Nanobody design against a BrnT family toxin

The target is an archaeal BrnT family toxin, possibly a single domain of it: MPDWKNIKLLYGDNTLDHIARHRVSLSEVHNVFDGFFIPYRINVNGALRYFVLGESYGRVLVVILEPSGTNEMLLITAFDAPDSKKKLYRGKLKSE

The starting nanobody, numbered sequentially rather than by an antibody scheme: EVQLVESGGGLVQAGGSLRLSCVASGITSGLDYAAWYRQPPGNERDWVATIEDDKISYADSVKGRFTVSRDNAKNTLYLQMNSLEPEDTATYYCWDIPEFIWGQGTLVTVSS

Backbone model:
């Protein structure tokens, strides 16, 4: 189980260009992990991924991570959450 | 409501080809983050291929034989399967990553 408060994000230039196509900055990705977020484990590419639902100042985001070491997470992509997940996130946030 | 429907499965001889379709309804962003999985009879679901925007990845067992493509205007993900082998026999599922939803699957049977 990751120590989510101490994760280290790893990324290359291609990843930053990719999330920029979704109008997501690296600082917005970091903001997700500074607040309330909900990680889900998913299997993609035959490997473990984390689908992380969180926000940056009201903007609900999905961040996709691949574990790559002790508390190291490779940033795969990030994008605006679909409406169903925005509702889920906001409902969970209120019950916190 | 978001829904995925796979089609195009059937019985085919070894060495043959099939093209599977996964049609999405209710998805606002298209199938930009989606995958194909398969479940052989009596086994667990195995990853086949993933599309992440412009990046397509394949399991080693299908590389060179299977090709993923999509048509976002039709909200459809495709899996072209060539040089089919009996080991490719499985129910094939598509999966939309942002919505966490699966289709009901389409059966592919490859006979010798």
């Amino acid at each position: 189980m990751p120590d989510w408060k101490n994760i280290k994000l790893l990324y290359g230039d291609n990843t930053l260009d990719h999330i920029a196509r979704h109008r997501v900055s690296l600082s917005e990705v970091h903001n997700v992990f500074d607040g309330f977020f909900i990680p889900y484990r998913i299997n993609v590419n035959g490997a473990l991924r984390y689908f992380v639902l969180g926000e940056s100042y009201g903007r609900v985001l999905v961040v996709i991570l691949e574990p790559s070491g002790t508390n190291e997470m490779l940033l795969i992509t990030a994008f605006d959450a679909p409406d169903s997940k925005k509702k889920l996130y906001r409902g969970k946030l209120k019950s916190e | 409501e978001v829904q995925l429907v796979e089609s195009g499965g059937g019985l085919v001889q070894a060495g043959g080809s099939l093209r599977l379709s996964c049609v999405a309804s209710g998805i606002t962003s298209g199938l930009d983050y989606a995958a194909w999985y398969r479940q052989p009879p009596g086994n667990e679901r195995d990853w086949v291929a993933t599309i992440e925007d412009d990046k397509i990845s394949y399991a080693d067992s299908v590389k060179g034989r299977f090709t993923v493509s999509r048509d976002n205007a039709k909200n459809t993900l495709y899996l072209q399967m060539n040089s089919l082998e009996p080991e490719d026999t499985a129910t094939y599922y598509c999966w939309d990553i942002p919505e966490f939803i699966w289709g009901q699957g389409t059966l592919v049977t490859v006979s010798s």

All structures here are computed rather than measured, as is every verdict on whether an edit strengthens binding, weakens it or leaves it alone.

1. The starting design is the first template, the design on which edits are made and against which they are judged. The first trial is E99N, in the binder's CDR3. E99 rests on target P82, hydrogen bonds to S84 and makes a backbone hydrogen bond to K85. The result is a predicted loss, so E99 stays. The variant has no reliable pose to inspect, but asparagine is shorter and uncharged, and may be a poor substitute beside S84 and the positive K85.

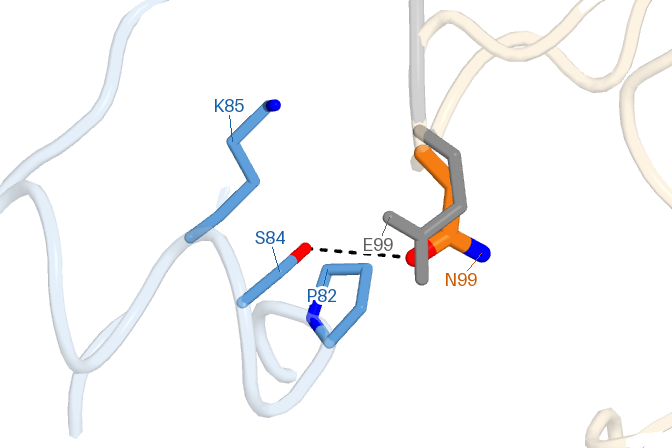
E99N beside target P82, S84 and K85, with the old side chain in gray, the new one in orange and target residues in blue. Each close-up shows one of several predicted models, with close polar atoms joined by dashes; the text goes by what most predictions agree on, which may be fewer bonds.

2. I97V changes a CDR3 residue that lies against V44 and F51, on the target's strands. This brings a predicted gain, and V97 enters the template. Valine touches only F51, and binder Y33 stops packing against target T77. Fewer contacts do not explain a gain, though a smaller side chain that is still branched near the backbone may let the loop settle more comfortably.

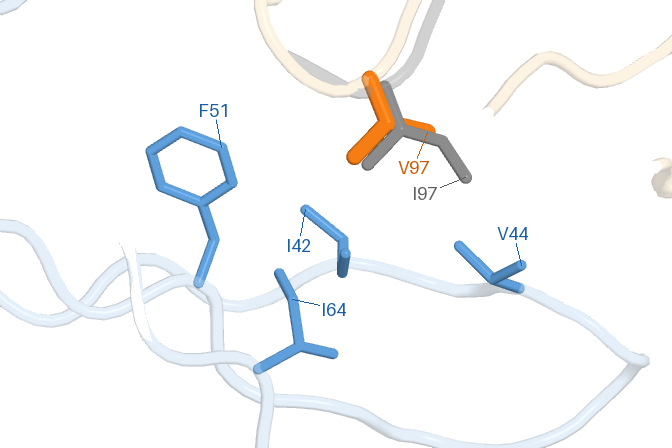
I97V with target I42, V44, F51 and I64.

3. D32K reverses a charge in CDR1, where the aspartate has no lasting contact with the target. A large predicted loss follows, and the template keeps D32. The variant cannot be placed on the target with confidence, and the contacts offer no explanation. The aspartate might support the loop's shape or complement the target's positive charges from a distance.

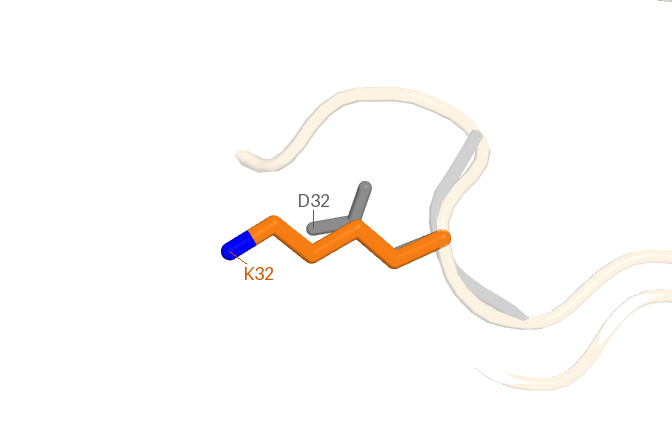
D32K, with the variant laid onto the template's pose and no target residue near enough to draw.

4. P98I replaces the CDR3 proline that sits against target F79 and P82. It is a predicted loss, and the proline remains. Isoleucine keeps both contacts and adds a backbone hydrogen bond to K85. However, binder Y33 gives up its hydrogen bond to target R49 and its packing with I64, and binder D53 loses its hydrogen bond to H18. Proline restricts the backbone, so it probably helps set how the whole binder sits.

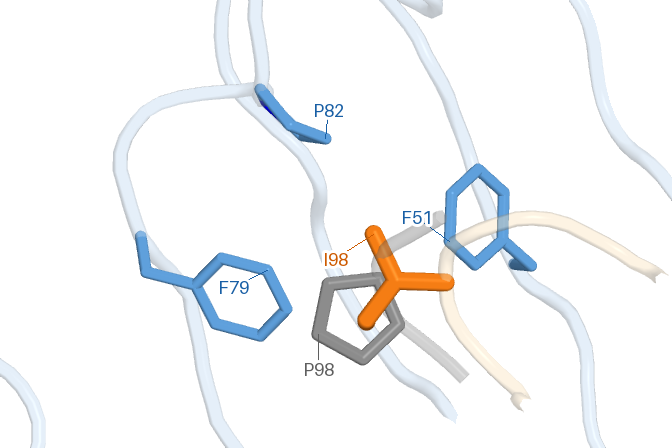
P98I with target F51, F79 and P82.

5. In CDR2, D53K alters a residue that both touches and hydrogen bonds to H18, on a target helix. The predicted loss is large, and the edit is dropped. No dependable pose emerges. That helix also presents R21 and H22, so a plausible cause is the arrival of a positive charge among an arginine and histidines.

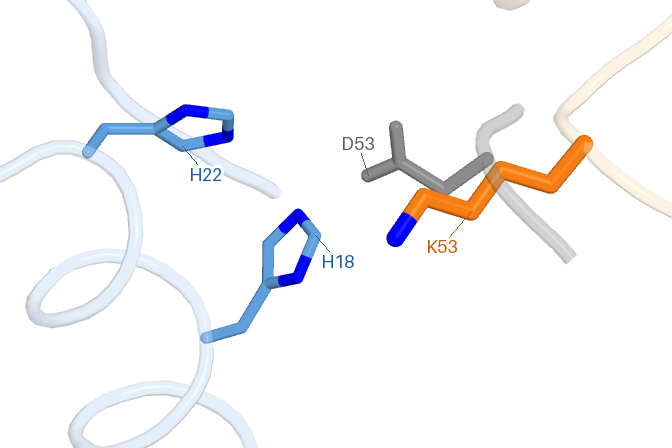
D53K with target H18 and H22.

6. W95F shrinks an aromatic residue in CDR3. The tryptophan touched target I42 and V44 in the starting design but has no steady contact in the current template. The trial gives a predicted gain, and F95 joins V97 in the template. Phenylalanine makes no steady contact either, and binder F100 loses touch with target K85. The contacts leave this gain unexplained; the smaller ring may simply fit better beneath the loop.

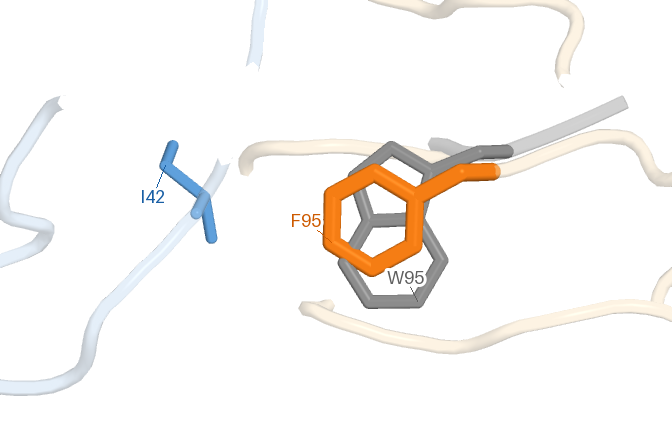
W95F with target I42.

7. F100L acts on the CDR3 residue that lies against target Y40, I42 and F51. Here the outcome is a predicted gain, and L100 is carried forward. Leucine keeps Y40 and F51 and trades I42 for K85. In CDR2, binder D53 gains a hydrogen bond to target H22, and binder S57 gains one to N45. A less bulky nonpolar side chain seems to suit this patch while letting other parts of the binder engage.

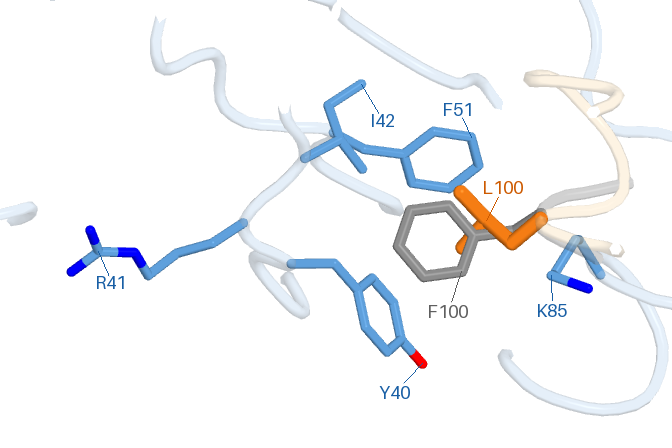
F100L with target Y40, R41, I42, F51 and K85.

8. T50Y puts a large ring in CDR2, where threonine touches and hydrogen bonds to the target's loop residue N45. The edit yields a predicted loss and is set aside. Tyrosine lies against V44 instead, and binder S57 also loses its bond to N45. Binder Y33 leaves target R49 and I64 and hydrogen bonds to H22 and T77. The ring probably crowds a spot suited to a small polar residue, displacing its neighbors.

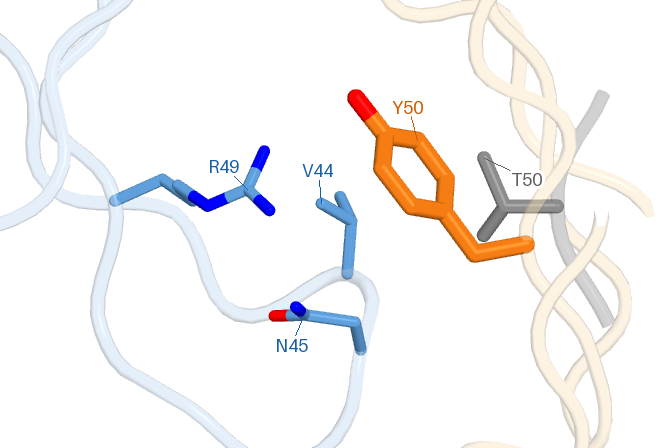
T50Y with target V44, N45 and R49.

9. L100M exchanges the CDR3 leucine, which contacts target Y40, F51 and K85, for an unbranched side chain. Predicted binding is essentially unchanged, so the template retains L100. Methionine touches Y40, I42 and F51, while binder V97 slips off F51. The site appears to accept either nonpolar side chain of moderate size.

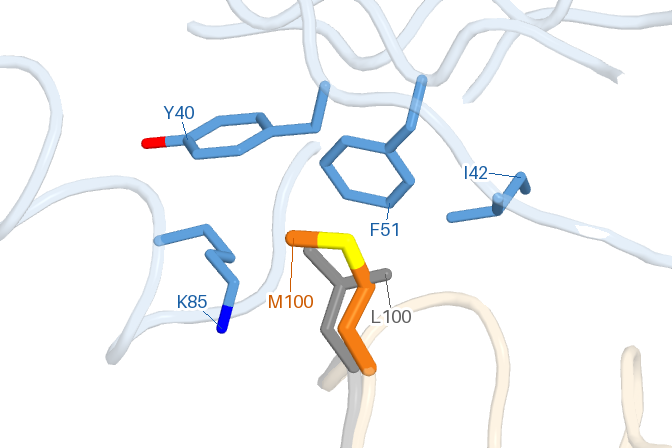
L100M with target Y40, I42, F51 and K85.

10. Y33S removes a ring from CDR1. In the template, Y33 packs against target V44, I64 and F79 and hydrogen bonds to R49. A large predicted loss results, and Y33 is kept. Serine has no persistent contact with the target. It retains a hydroxyl, but presumably lacks both the reach to deliver it and the surface to cover the nonpolar patch.

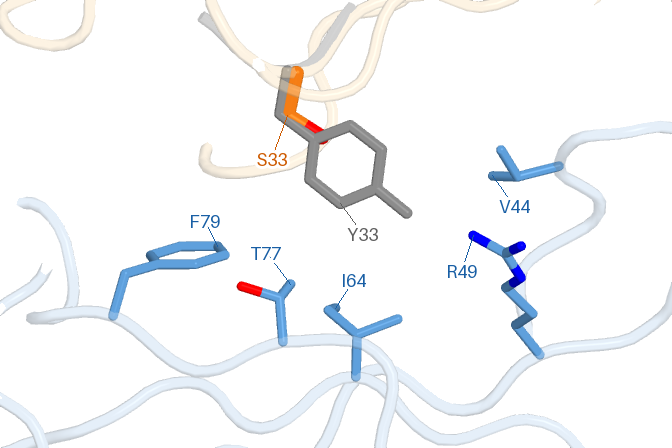
Y33S with target V44, R49, I64, T77 and F79.

11. E99T changes the CDR3 glutamate, which still contacts target P82, S84 and K85. This is a large predicted loss, leaving the template as it was. Threonine keeps the P82 contact and the backbone bond to K85, but lacks the hydrogen bond to S84. Binder S57 also parts from target N45, and binder V97 from F51. As with asparagine, a short neutral side chain seems unable to replace glutamate's reach and charge.

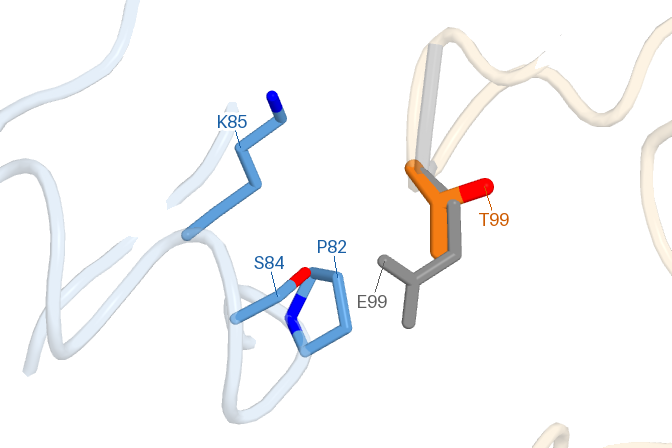
E99T with target P82, S84 and K85.

12. L100E introduces a charge where the CDR3 leucine meets target Y40, F51 and K85. The trial ends in a large predicted loss, and leucine stays. Glutamate forms a salt bridge with K85 but abandons both aromatic rings. Binder D53 and D54 find new contacts with target T77 and H18, respectively, while binder Y33 loses R49 and F79 and framework W47 loses target G46. An exposed salt bridge is probably poor payment for lost nonpolar packing.

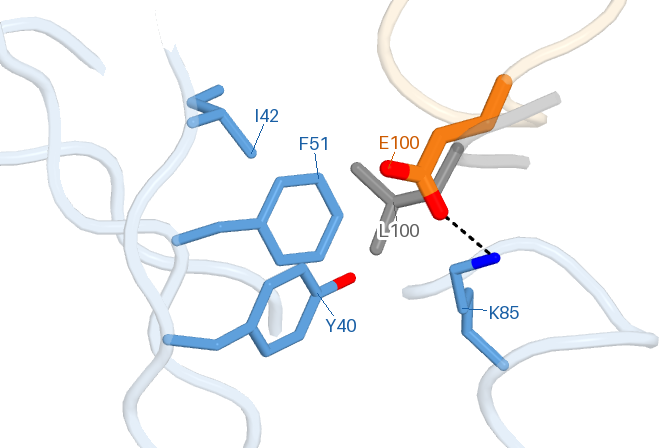
L100E with target Y40, I42, F51 and K85.

13. Y33I puts an aliphatic side chain in place of the CDR1 tyrosine that contacts target V44, R49, I64 and F79. The predicted loss is large, so the edit goes no further. Isoleucine reaches only F79, and binder S57 loses its bond to target N45. Together with the serine trial, this suggests that neither a hydroxyl nor nonpolar bulk is enough alone; tyrosine offers both on a long, flat frame.

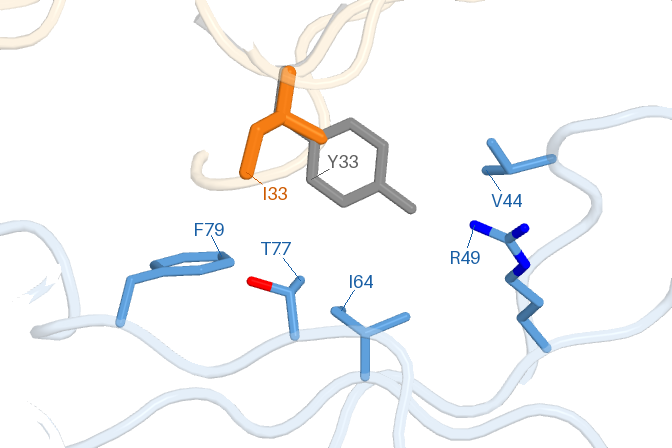
Y33I with target V44, R49, I64, T77 and F79.

14. V97L enlarges the CDR3 valine that touches target F51. It produces a large predicted loss, and V97 remains. Leucine adds a contact with I64, but binder Y33 loses I64 and R49 and shifts toward H18, H22 and T77. Binder W47 also leaves target G46. Leucine branches farther from the backbone than valine or isoleucine, and may intrude on the space Y33 uses. An extra contact can come at a neighbor's expense.

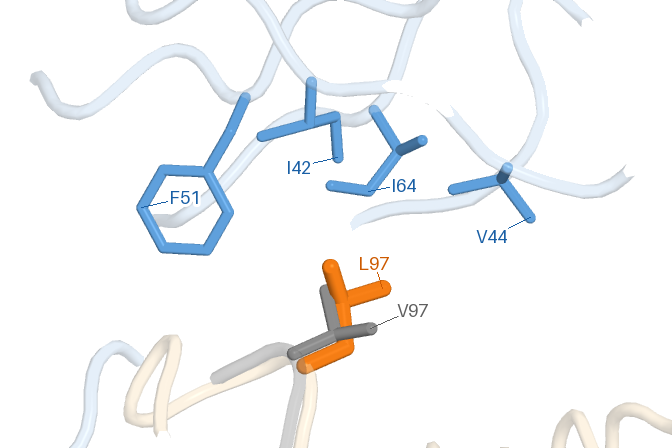
V97L with target I42, V44, F51 and I64.

15. E99M puts a nonpolar chain of similar length in place of the CDR3 glutamate that contacts target P82, S84 and K85. The outcome is a large predicted loss, and glutamate is retained. The variant's pose is too uncertain to read. Since asparagine and threonine also fare worse, neither length nor polarity alone seems sufficient, which points to the carboxylate on a long side chain.

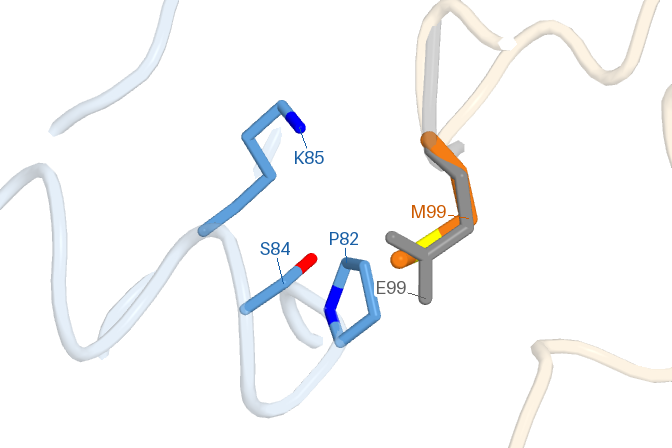
E99M with target P82, S84 and K85, the variant laid onto the template's pose.

16. D53Y changes the CDR2 aspartate, which now rests against target H18 and hydrogen bonds to H22. There is no appreciable predicted gain or loss, and the template keeps D53. Tyrosine lies against both histidines, and this packing may offset the missing hydrogen bond. A negative charge is therefore apparently optional here, and the loss with lysine more likely reflects its positive charge than its size.

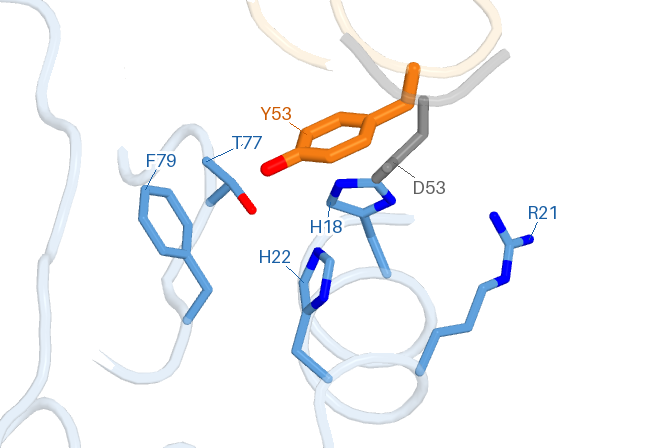
D53Y with target H18, R21, H22, T77 and F79.

17. P98D places an acid where the CDR3 proline meets target F79 and P82. A large predicted loss keeps it out of the template. No trustworthy pose is found. Like isoleucine, aspartate removes proline's backbone restraint, and it also brings a charge to a nonpolar surface, which could account for the greater loss.

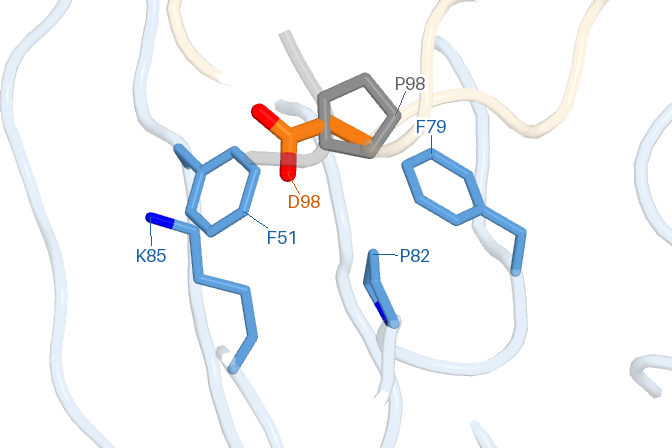
P98D with target F51, F79, P82 and K85.

The best design overall is W95F+I97V+F100L. It shows a large predicted gain over the start, and its interface is modelled with confidence. Its sequence is: EVQLVESGGGLVQAGGSLRLSCVASGITSGLDYAAWYRQPPGNERDWVATIEDDKISYADSVKGRFTVSRDNAKNTLYLQMNSLEPEDTATYYCFDVPELIWGQGTLVTVSS

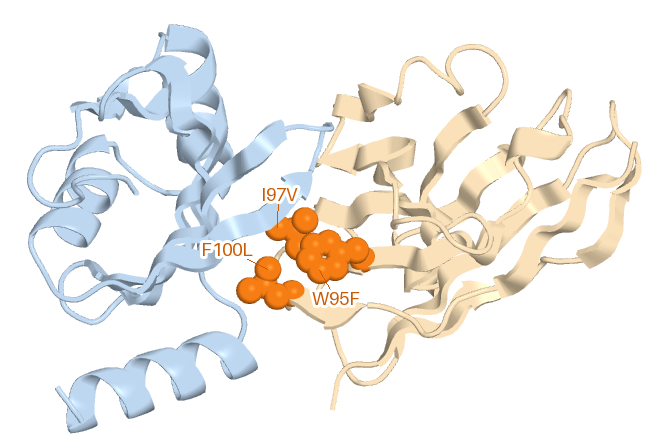
The final complex, with the target in pale blue, the binder in pale orange and the side chains that differ from the start as orange spheres.

Against this target, the predictions favor a compact nonpolar CDR3, and every retained edit makes a side chain there smaller. Binder position 97 does best with valine against target F51, and position 100 with leucine or methionine against Y40 and F51. Phenylalanine is preferred to tryptophan at 95, though it makes no steady contact. Binder P98, on target F79 and P82, and binder E99, beside S84 and K85, outperform every replacement tried.

In CDR1, the predictions favor tyrosine at 33, covering target V44, I64 and F79 and bonding to R49. In CDR2, they favor the small polar T50 at target N45, and either aspartate or tyrosine at 53 against H18 and H22. The modelled interface also includes contacts that no edit tests directly. Binder E52 bonds to target H18 and T77, binder S57 bonds to N45, and binder D54 forms a salt bridge with R21. From the framework, Y37 bonds to the backbone of target N43, and W47 lies against N45 and G46.

The predictions argue against lysine at binder positions 32 and 53, acids at 98 and 100, and neutral replacements at 99. They also disfavor removing the ring at 33, or adding bulk that appears to displace it, such as tyrosine at 50 or leucine at 97.